The target was a bacterial HicA family toxin from a type II toxin-antitoxin system.

Target sequence: MTKSRKLLDRIRNNPKAVSFDDLDKALRDCGFTRRQPRGGSSHYFYTYGEQTLSVPYKRPYVREIYVKHALALIEQAMEEDV

Starting antibody Fv, with VH and VL each numbered sequentially: VH: EVQLVQSGAEVKKPGASVKVSCKASGYTFRLYFYHWVRQAPGQGLEWIGYIYPKYGYITYRRKFQGRVTMTADTSTSTVYMELSSLRSEDTAVYYCARGELGRFEGTLAYWGQGTLVTVSS VL: DVQVTQSPSSLSASVGDRVTITCRSSQSVFNNFGKDLLSWYLHKPGKAPQLLIYEASTRASGVPDRFSGSGSGTDFTLTISSLQPEDFATYYCQQDGDDPFTFGQGTKVEIK

The predicted pose of the binder on its target:
């Protein structure tokens, strides 16, 4: 099992306890492009094709709803790969 | 074409349970969040909860915790909502609804036709 | 939990009128990349609800441009610029940024 798959499985199994760094790595490993926050915002912007997601930086964990949203986008991206 | 087709109307006695089905078609079933929303006569829309079938993530509104159970069957592309210990105030039209990928899980673009559940003695 | 409250509860209007409905949340609605996650729905008896506006100001596919949404933070507005006969319905706002995804109590728009 690759490190990326291990990370994704850990996030999937416990979306309530996911650090920003782990979520960021999972998104980027799945092909999302991260952009810098704008205008003093704490939000990082991720894109994959036409899909977009913003994730606020927060410690120790990103809010569960952002994690679930990110997982859904990652699953869509994986379904688009043949 | 995205479709959500719900089971037919039900009449139940107080204390009974009801299980409403919502069959999805026209897309990859397991990749979406499915919400249940109800409307009692003369009342507004009331969110009950959601299920994400891929990973079995479930959230119930606190008011329904302990009485509602949501399940999904990927082989039939169907989500279910079961409400137990029925009371007369549970009389309502129950809707299933689907969110959109890539936007937000709570934005409900597609709705089933509704299922009337009547709870009467 | 985020509560949302609509105003007014009902209104009477004529075809061609400009209609404004407000939605106020008990705390700032969740924001996604500058877009507040607040939606507006139209609901007619015997029909399923119809999504009109999402992300506070984005019209859903197929929704006429007489419908517009505005606002941010805690205060949001749905505007119908020129009311049509098919627009007599009940309108709901929903905060859809975090569970529970609560709906406002509804605003019934009736023919004068």
């Amino acid at each position: 099992m690759t490190k990326s798959r291990k990370l994704l499985d850990r996030i999937r199994n416990n979306p309530k306890a996911v650090s920003f760094d782990d979520l960021d790595k999972a998104l980027r490993d799945c092909g999302f492009t991260r952009r810098q926050p704008r205008g003093g915002s704490s939000h990082y912007f991720y894109t994959y094709g036409e899909q977009t997601l913003s994730v606020p930086y927060k410690r120790p964990y990103v809010r569960e709803i952002y994690v679930k949203h990110a997982l859904a986008l990652i699953e869509q991206a994986m379904e688009e790969d043949v | 074409e995205v479709q959500l087709v719900q089971s037919g109307a039900e009449v139940k006695k107080p204390g009974a349970s009801v299980k409403v089905s919502c069959k999805a078609s026209g897309y990859t079933f397991r990749l979406y969040f499915y919400h249940w929303v109800r409307q009692a006569p003369g009342q507004g829309l009331e969110w009950i909860g959601y299920i994400y079938p891929k990973y079995g993530y479930i959230t119930y509104r606190r008011k329904f915790q302990g009485r509602v159970t949501m399940t999904a069957d990927t082989s039939t592309s169907t989500v279910y909502m079961e409400l137990s210990s029925l009371r007369s105030e549970d009389t309502a039209v129950y809707y299933c609804a689907r969110g959109e990928l890539g936007r937000f899980e709570g934005t409900l673009a597609y709705w089933g036709q509704g299922t009337l559940v009547t709870v009467s003695s | 939990d985020v509560q949302v409250t609509q105003s007014p509860s009902s209104l009477s209007a004529s075809v061609g009128d400009r209609v404004t409905i407000t939605c106020r949340s008990s705390q700032s609605v969740f924001n996604n990349f500058g877009k507040d996650l607040l939606s507006w729905y139209l609901h007619k008896p015997g029909k399923a609800p119809q999504l009109l506006i999402y992300e506070a100001s984005t019209r859903a596919s197929g929704v006429p441009d007489r419908f517009s949404g505005s606002g941010s933070g805690t205060d949001f507005t749905l505007t119908i610029s020129s009311l049509q006969p098919e627009d007599f319905a009940t309108y709901y706002c929903q905060q859809d940024g975090d569970d529970p995804f609560t709906f406002g109590q509804g605003t019934k728009v009736e023919i004068k």

Every structure and binding outcome here was predicted from models of the complex, and none was measured.

## VH 57: Y to V

The first design changed Y to V at position 57, in VH CDR-H2. The starting antibody could not be placed reliably on the target, so the tyrosine's partners were unknown. The variant's predicted grip loosened. Its placement was also uncertain, leaving no contacts to explain the loss, and the start remained the working design.

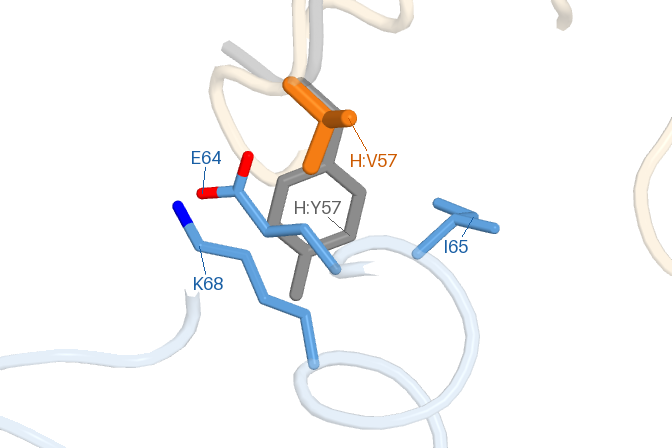
Y to V at VH position 57, with the old binder laid onto the new pose, the old side chain gray, the new one orange and target E64, I65 and K68 blue. Dashes in these pictures mark polar contacts in a single prediction; the text goes by what most predictions agree on, which may be fewer bonds.

## VH 31: L to W

Next came L to W at position 31, in VH CDR-H1, where the leucine had no contacts that could be trusted. Swapping in tryptophan gave a weaker predicted binder. The model again failed to settle on a binding arrangement, so the cause was unclear.

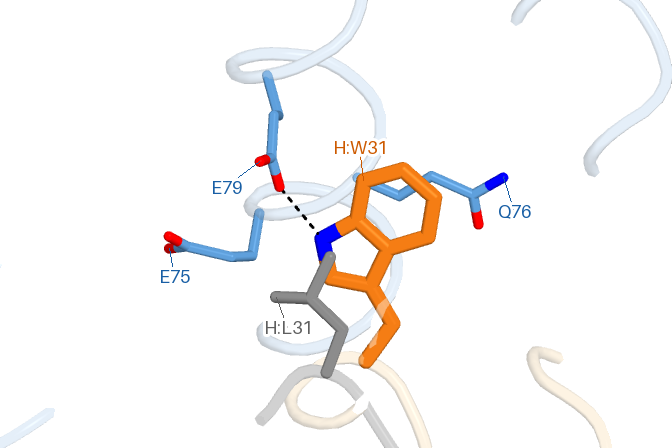
L to W at VH position 31, with target E75, Q76 and E79.

## VH 102: G to W

In VH CDR-H3, G to W at position 102 replaced the smallest residue, whose surroundings were uncertain, with the largest. Predicted affinity stayed about level with the working design. The added ring brought no dependable interface, and the glycine stayed.

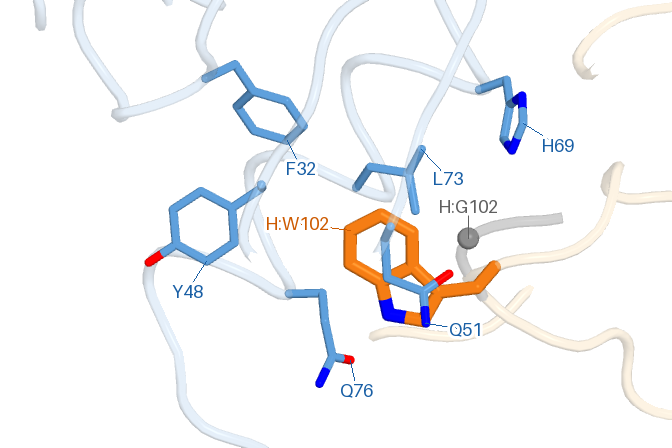
G to W at VH position 102, with target F32, Y48, Q51, H69, L73 and Q76.

## VH 54 and VH 103

This design paired two VH mutations: K to S at position 54 in CDR-H2 and R to T at position 103 in CDR-H3. Neither positive side chain had a known partner. What the pair did, basically, was reduce predicted binding. With two changes and no reliable structure, neither could be singled out.

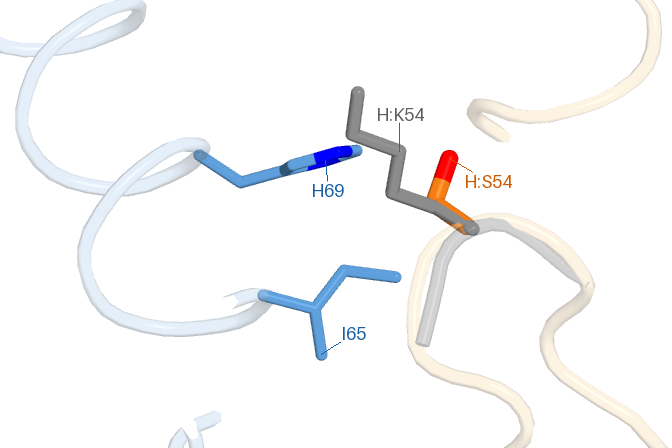
K to S at VH position 54, with target I65 and H69 and the old binder laid onto the new pose.

## VH 105: E to P

Also in VH CDR-H3, E to P at position 105 replaced a glutamate whose contacts could not be assigned. The predicted grip tightened dramatically, and this became the working design.

The antibody now sat in a well-defined position, with the proline against target H69. Proline restricts the backbone and may have held the loop in a shape that suited the target helix. Removing a negative charge from a partly nonpolar surface could also have helped.

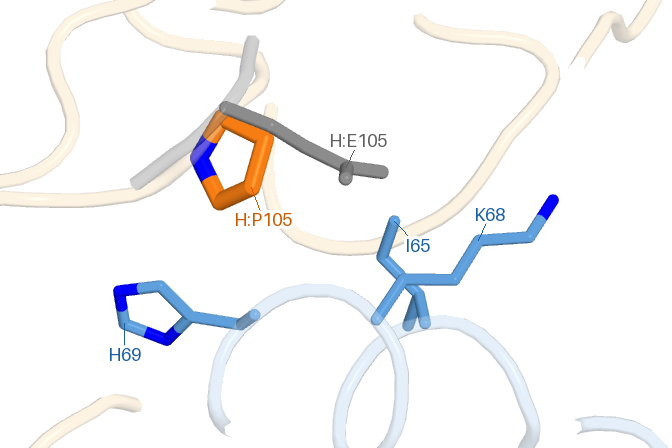
E to P at VH position 105, with target I65, K68 and H69.

## VL 32 and VL 101

Two VL mutations came together: N to L at position 32 in CDR-L1 and F to W at position 101 in CDR-L3. The asparagine had hydrogen-bonded to target S54, while the phenylalanine only grazed target I65. With both swapped in, the antibody ended up a weaker predicted binder.

The leucine rested against target L53 and S54, and the tryptophan against I65. Leucine's side chain cannot hydrogen-bond, a plausible cost, though the larger ring could also have been responsible.

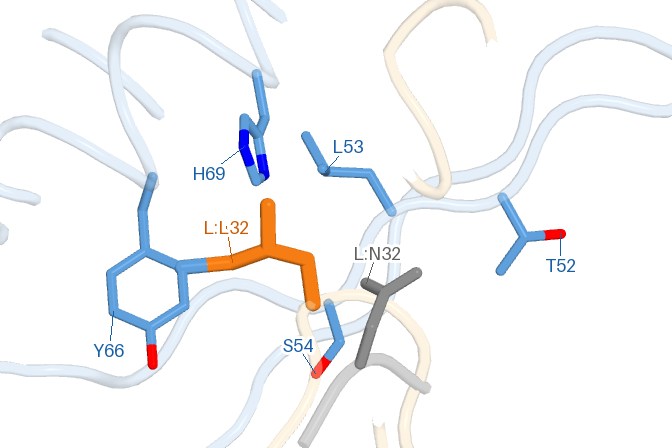
N to L at VL position 32, with target T52, L53, S54, Y66 and H69.

## VL 30: F to S

The mutation F to S at position 30, in VL CDR-L1, replaced a ring that lay against target R63. Predicted affinity fell below that of the working design.

Serine made no consistent contact. VL N32 picked up packing and a hydrogen bond with target H43, while VL F33 lost touch with target T52. An aromatic face makes a good resting place for arginine, and the new contacts apparently did not make up for it.

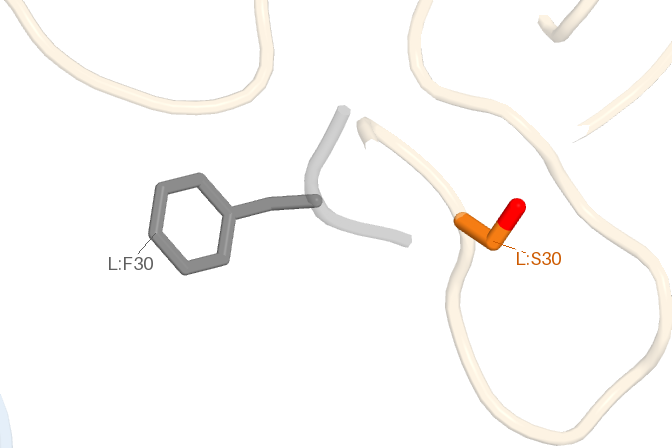
F to S at VL position 30, with the old binder laid onto the new pose and no target residue near enough to draw.

## VH 57 and VL 98

This design combined Y to R at position 57 of VH with D to E at position 98 of VL, in CDR-L3. The tyrosine had hydrogen-bonded to the backbone of target R12 and packed against P15, K68 and L71. The aspartate had formed a salt bridge with target R63.

The net effect was to cut predicted binding sharply, and the complex lost its defined arrangement. Arginine may have been repelled by target R12 and K68, but this design alone could not separate the two mutations.

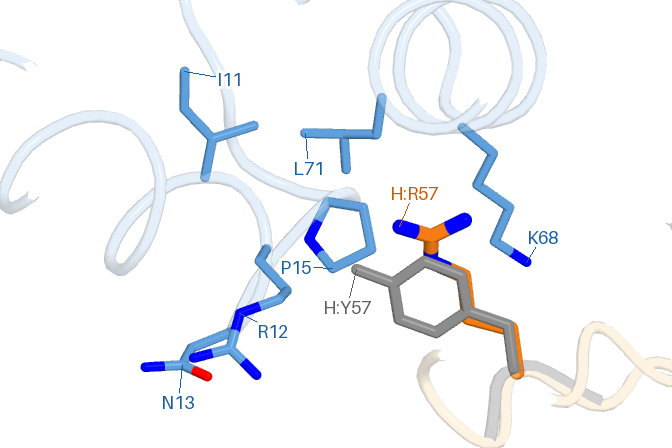
Y to R at VH position 57, with the variant laid onto the earlier pose beside target R12, P15, K68 and L71.

## VL 98: D to R

On its own, D to R at position 98 of VL reversed the charge of the residue paired with target R63. The modeled grip loosened.

Two positive side chains now sat close together where the salt bridge had been, so repulsion was the likely cause. VH Y50 also lost its hydrogen bond to target K68, and VH F104 came away from target I65.

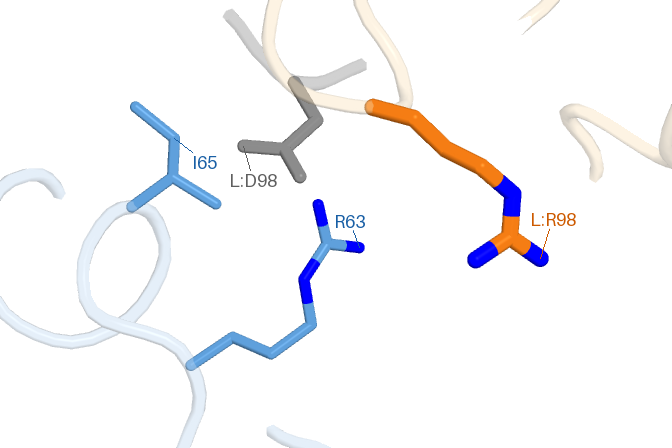
D to R at VL position 98, with target R63 and I65.

## VH 33: F to W

In VH CDR-H1, F to W at position 33 enlarged a ring that leaned on target K68. The swap left a weaker predicted binder. Tryptophan touched the same lysine, so the contacts did not explain the drop. Perhaps the site had little room to spare.

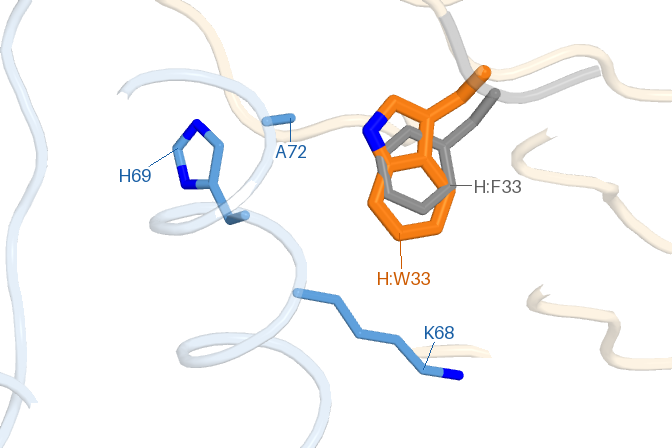
F to W at VH position 33, with target K68, H69 and A72.

## VH 57: Y to R

Here Y to R at position 57 of VH was made alone, replacing the tyrosine that touched target R12, P15, K68 and L71. Predicted affinity dropped far below the working design's.

The antibody again had no reliable placement, so this mutation was enough to do the damage without any change in VL. A patch of nonpolar surface flanked by positive residues probably suited an aromatic ring much better than another positive charge.

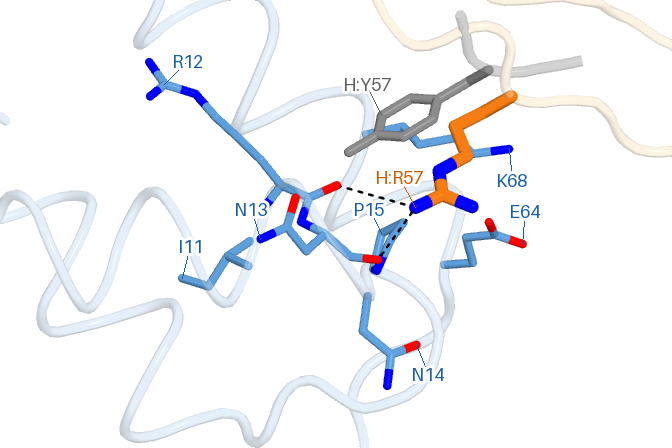
Y to R at VH position 57, with target residues including R12, P15, E64 and K68.

## VH 55: Y to G

Nearby in VH CDR-H2 came Y to G at position 55. The tyrosine had packed against target R12, L71 and E75, and hydrogen-bonded to E75. What this mutation did was reduce predicted binding severely.

No trustworthy arrangement remained. Glycine offers neither a ring nor a hydroxyl and makes a loop more flexible, so the change probably removed an anchor.

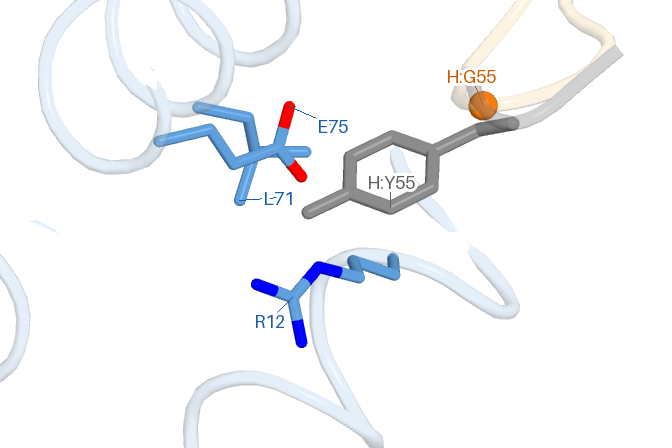
Y to G at VH position 55, with target R12, L71 and E75.

## VL 30: F to Y

The mutation F to Y at position 30 of VL added a hydroxyl to the ring beside target R63. The predicted grip neither tightened nor loosened appreciably, and phenylalanine was kept.

Tyrosine touched both R63 and Y66 on the target, while VH L101 lost contact with target A72. Taken with the serine result, this suggested that the ring was what mattered.

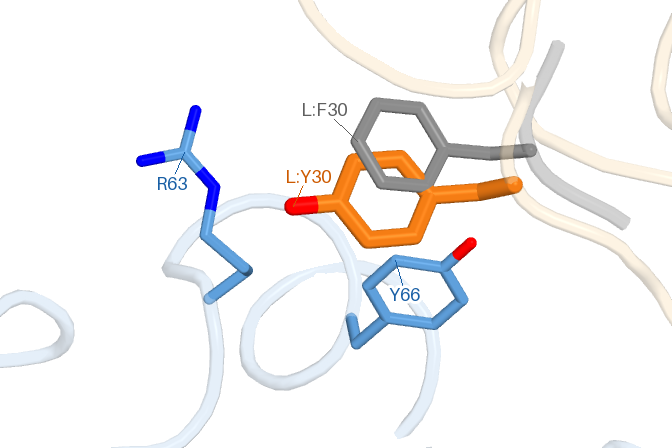
F to Y at VL position 30, with target R63 and Y66.

## VH 57: Y to W

This design made Y to W at position 57 of VH, where tyrosine bonded to the backbone of target R12 and lay against P15, K68 and L71. Swapping in tryptophan produced a stronger predicted binder, which became the working design.

Tryptophan kept all those contacts and added packing against R12. Elsewhere, VH F33 reached target A72, and VL D99 came near the similarly charged target E64. The indole probably helped by covering more surface while still donating a hydrogen bond, a combination that neither valine nor arginine could supply with an uncharged ring.

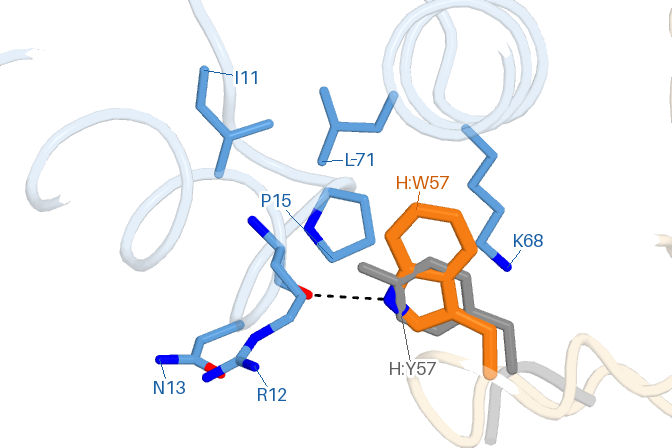
Y to W at VH position 57, with target I11, R12, N13, P15, K68 and L71.

## VH 103 and VL 33

Next, R to T at position 103 of VH accompanied F to L at position 33 of VL, in CDR-L1. The arginine had only brushed target H69. The phenylalanine had packed against target F45, T52, L53 and S54, with its backbone hydrogen-bonded to S54. Predicted affinity improved, and both mutations entered the working design.

The new residues kept the same contacts, and VL N32 made a hydrogen bond to target S54 that the previous working design lacked. Leucine may have fitted the target's strands more snugly, or shedding a positive charge may have helped. Neither mutation was tested alone.

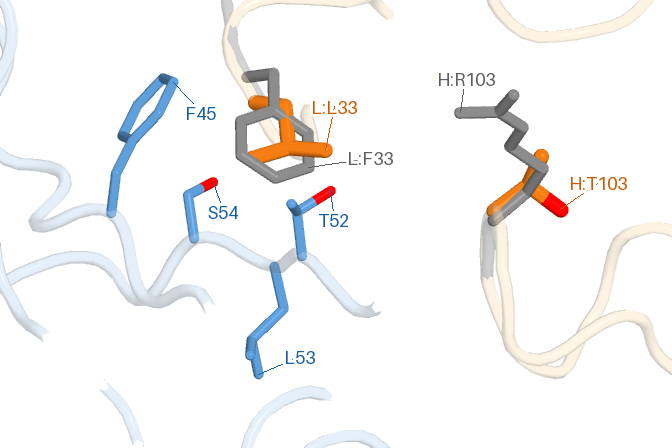
F to L at VL position 33 and R to T at VH position 103, with target F45, T52, L53 and S54.

## VH 31 and VL 32

This design joined L to Y at position 31 of VH with N to L at position 32 of VL. The old leucine had touched target Q76 and E79, and the asparagine had hydrogen-bonded to the backbone and side chain of target S54. Together, the mutations greatly reduced predicted binding.

The tyrosine met target E75 and E79 and hydrogen-bonded to E79, while VL L32 merely rested on target S54. Among other shifts, VH Y32 and L101 lost contacts with target Q76, and VH F104 left target H69. Both designs carrying VL L32 fared worse, hinting that the asparagine's bonds mattered, though each had a second mutation.

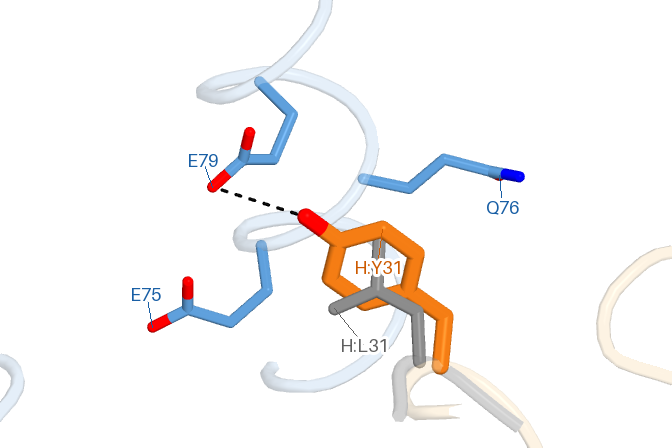
L to Y at VH position 31, with target E75, Q76 and E79.

## VH 31 and VH 50

In VH, L to I at position 31 came with Y to D at position 50, in CDR-H2. The leucine had lain against target Q76 and E79, and the tyrosine had hydrogen-bonded to target K68. The computed grip loosened sharply.

Isoleucine kept the leucine's partners and added target E75, but aspartate found no steady partner. VH Y32, F33 and L101 lost contacts with target Q76, A72 and H69, respectively. Aspartate may have been too short to reach K68 despite its complementary charge, although isoleucine could have shared the blame.

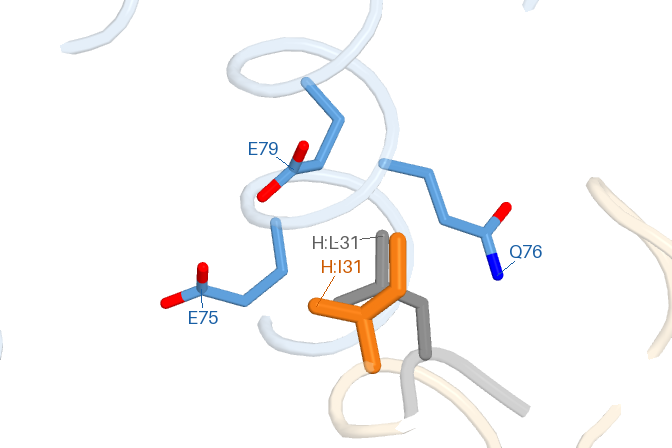
L to I at VH position 31, with target E75, Q76 and E79.

## What the predictions favored

The best design carried E to P at position 105, Y to W at position 57 and R to T at position 103 in VH, plus F to L at position 33 in VL. It was predicted to bind far better than the start, with a confidently modeled interface.

Final sequence: VH: EVQLVQSGAEVKKPGASVKVSCKASGYTFRLYFYHWVRQAPGQGLEWIGYIYPKYGWITYRRKFQGRVTMTADTSTSTVYMELSSLRSEDTAVYYCARGELGTFPGTLAYWGQGTLVTVSS VL: DVQVTQSPSSLSASVGDRVTITCRSSQSVFNNLGKDLLSWYLHKPGKAPQLLIYEASTRASGVPDRFSGSGSGTDFTLTISSLQPEDFATYYCQQDGDDPFTFGQGTKVEIK

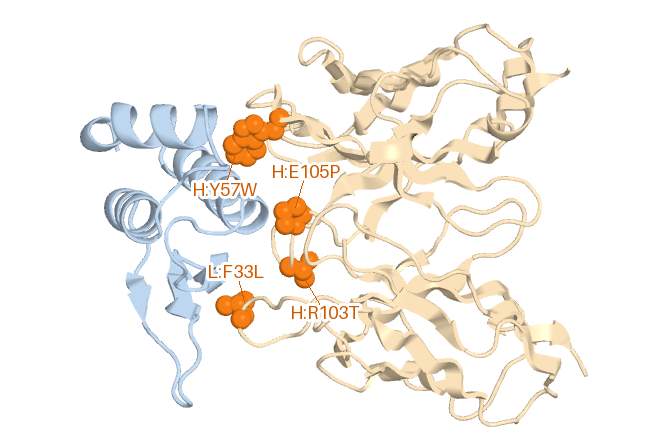
The final complex, with the target pale blue, the binder pale orange and side chains that differ from the start as orange spheres.

Against the target's helices, the predictions favored aromatic VH residues that could also hydrogen-bond: W57 on the patch formed by target R12, P15, K68 and L71, Y55 at target E75, and Y50 at target K68. They strongly preferred proline to glutamate at VH position 105, which joined VH F104 against target I65 and H69.

In VL, they favored an aromatic ring at position 30 and a negative aspartate at position 98, both meeting target R63. On the target's strands, the best design used VL N32 to hydrogen-bond with S54 and VL L33 for nonpolar packing, though the evidence for both came from paired mutations.

The predictions argued against positive charge at VH 57 or VL 98, and against stripping the rings from VH 55, VH 57 or VL 30. Extra bulk paid off only selectively: tryptophan improved predicted binding at VH 57, where it kept a hydrogen bond and extended the packing, but weakened it at VH 31 and VH 33.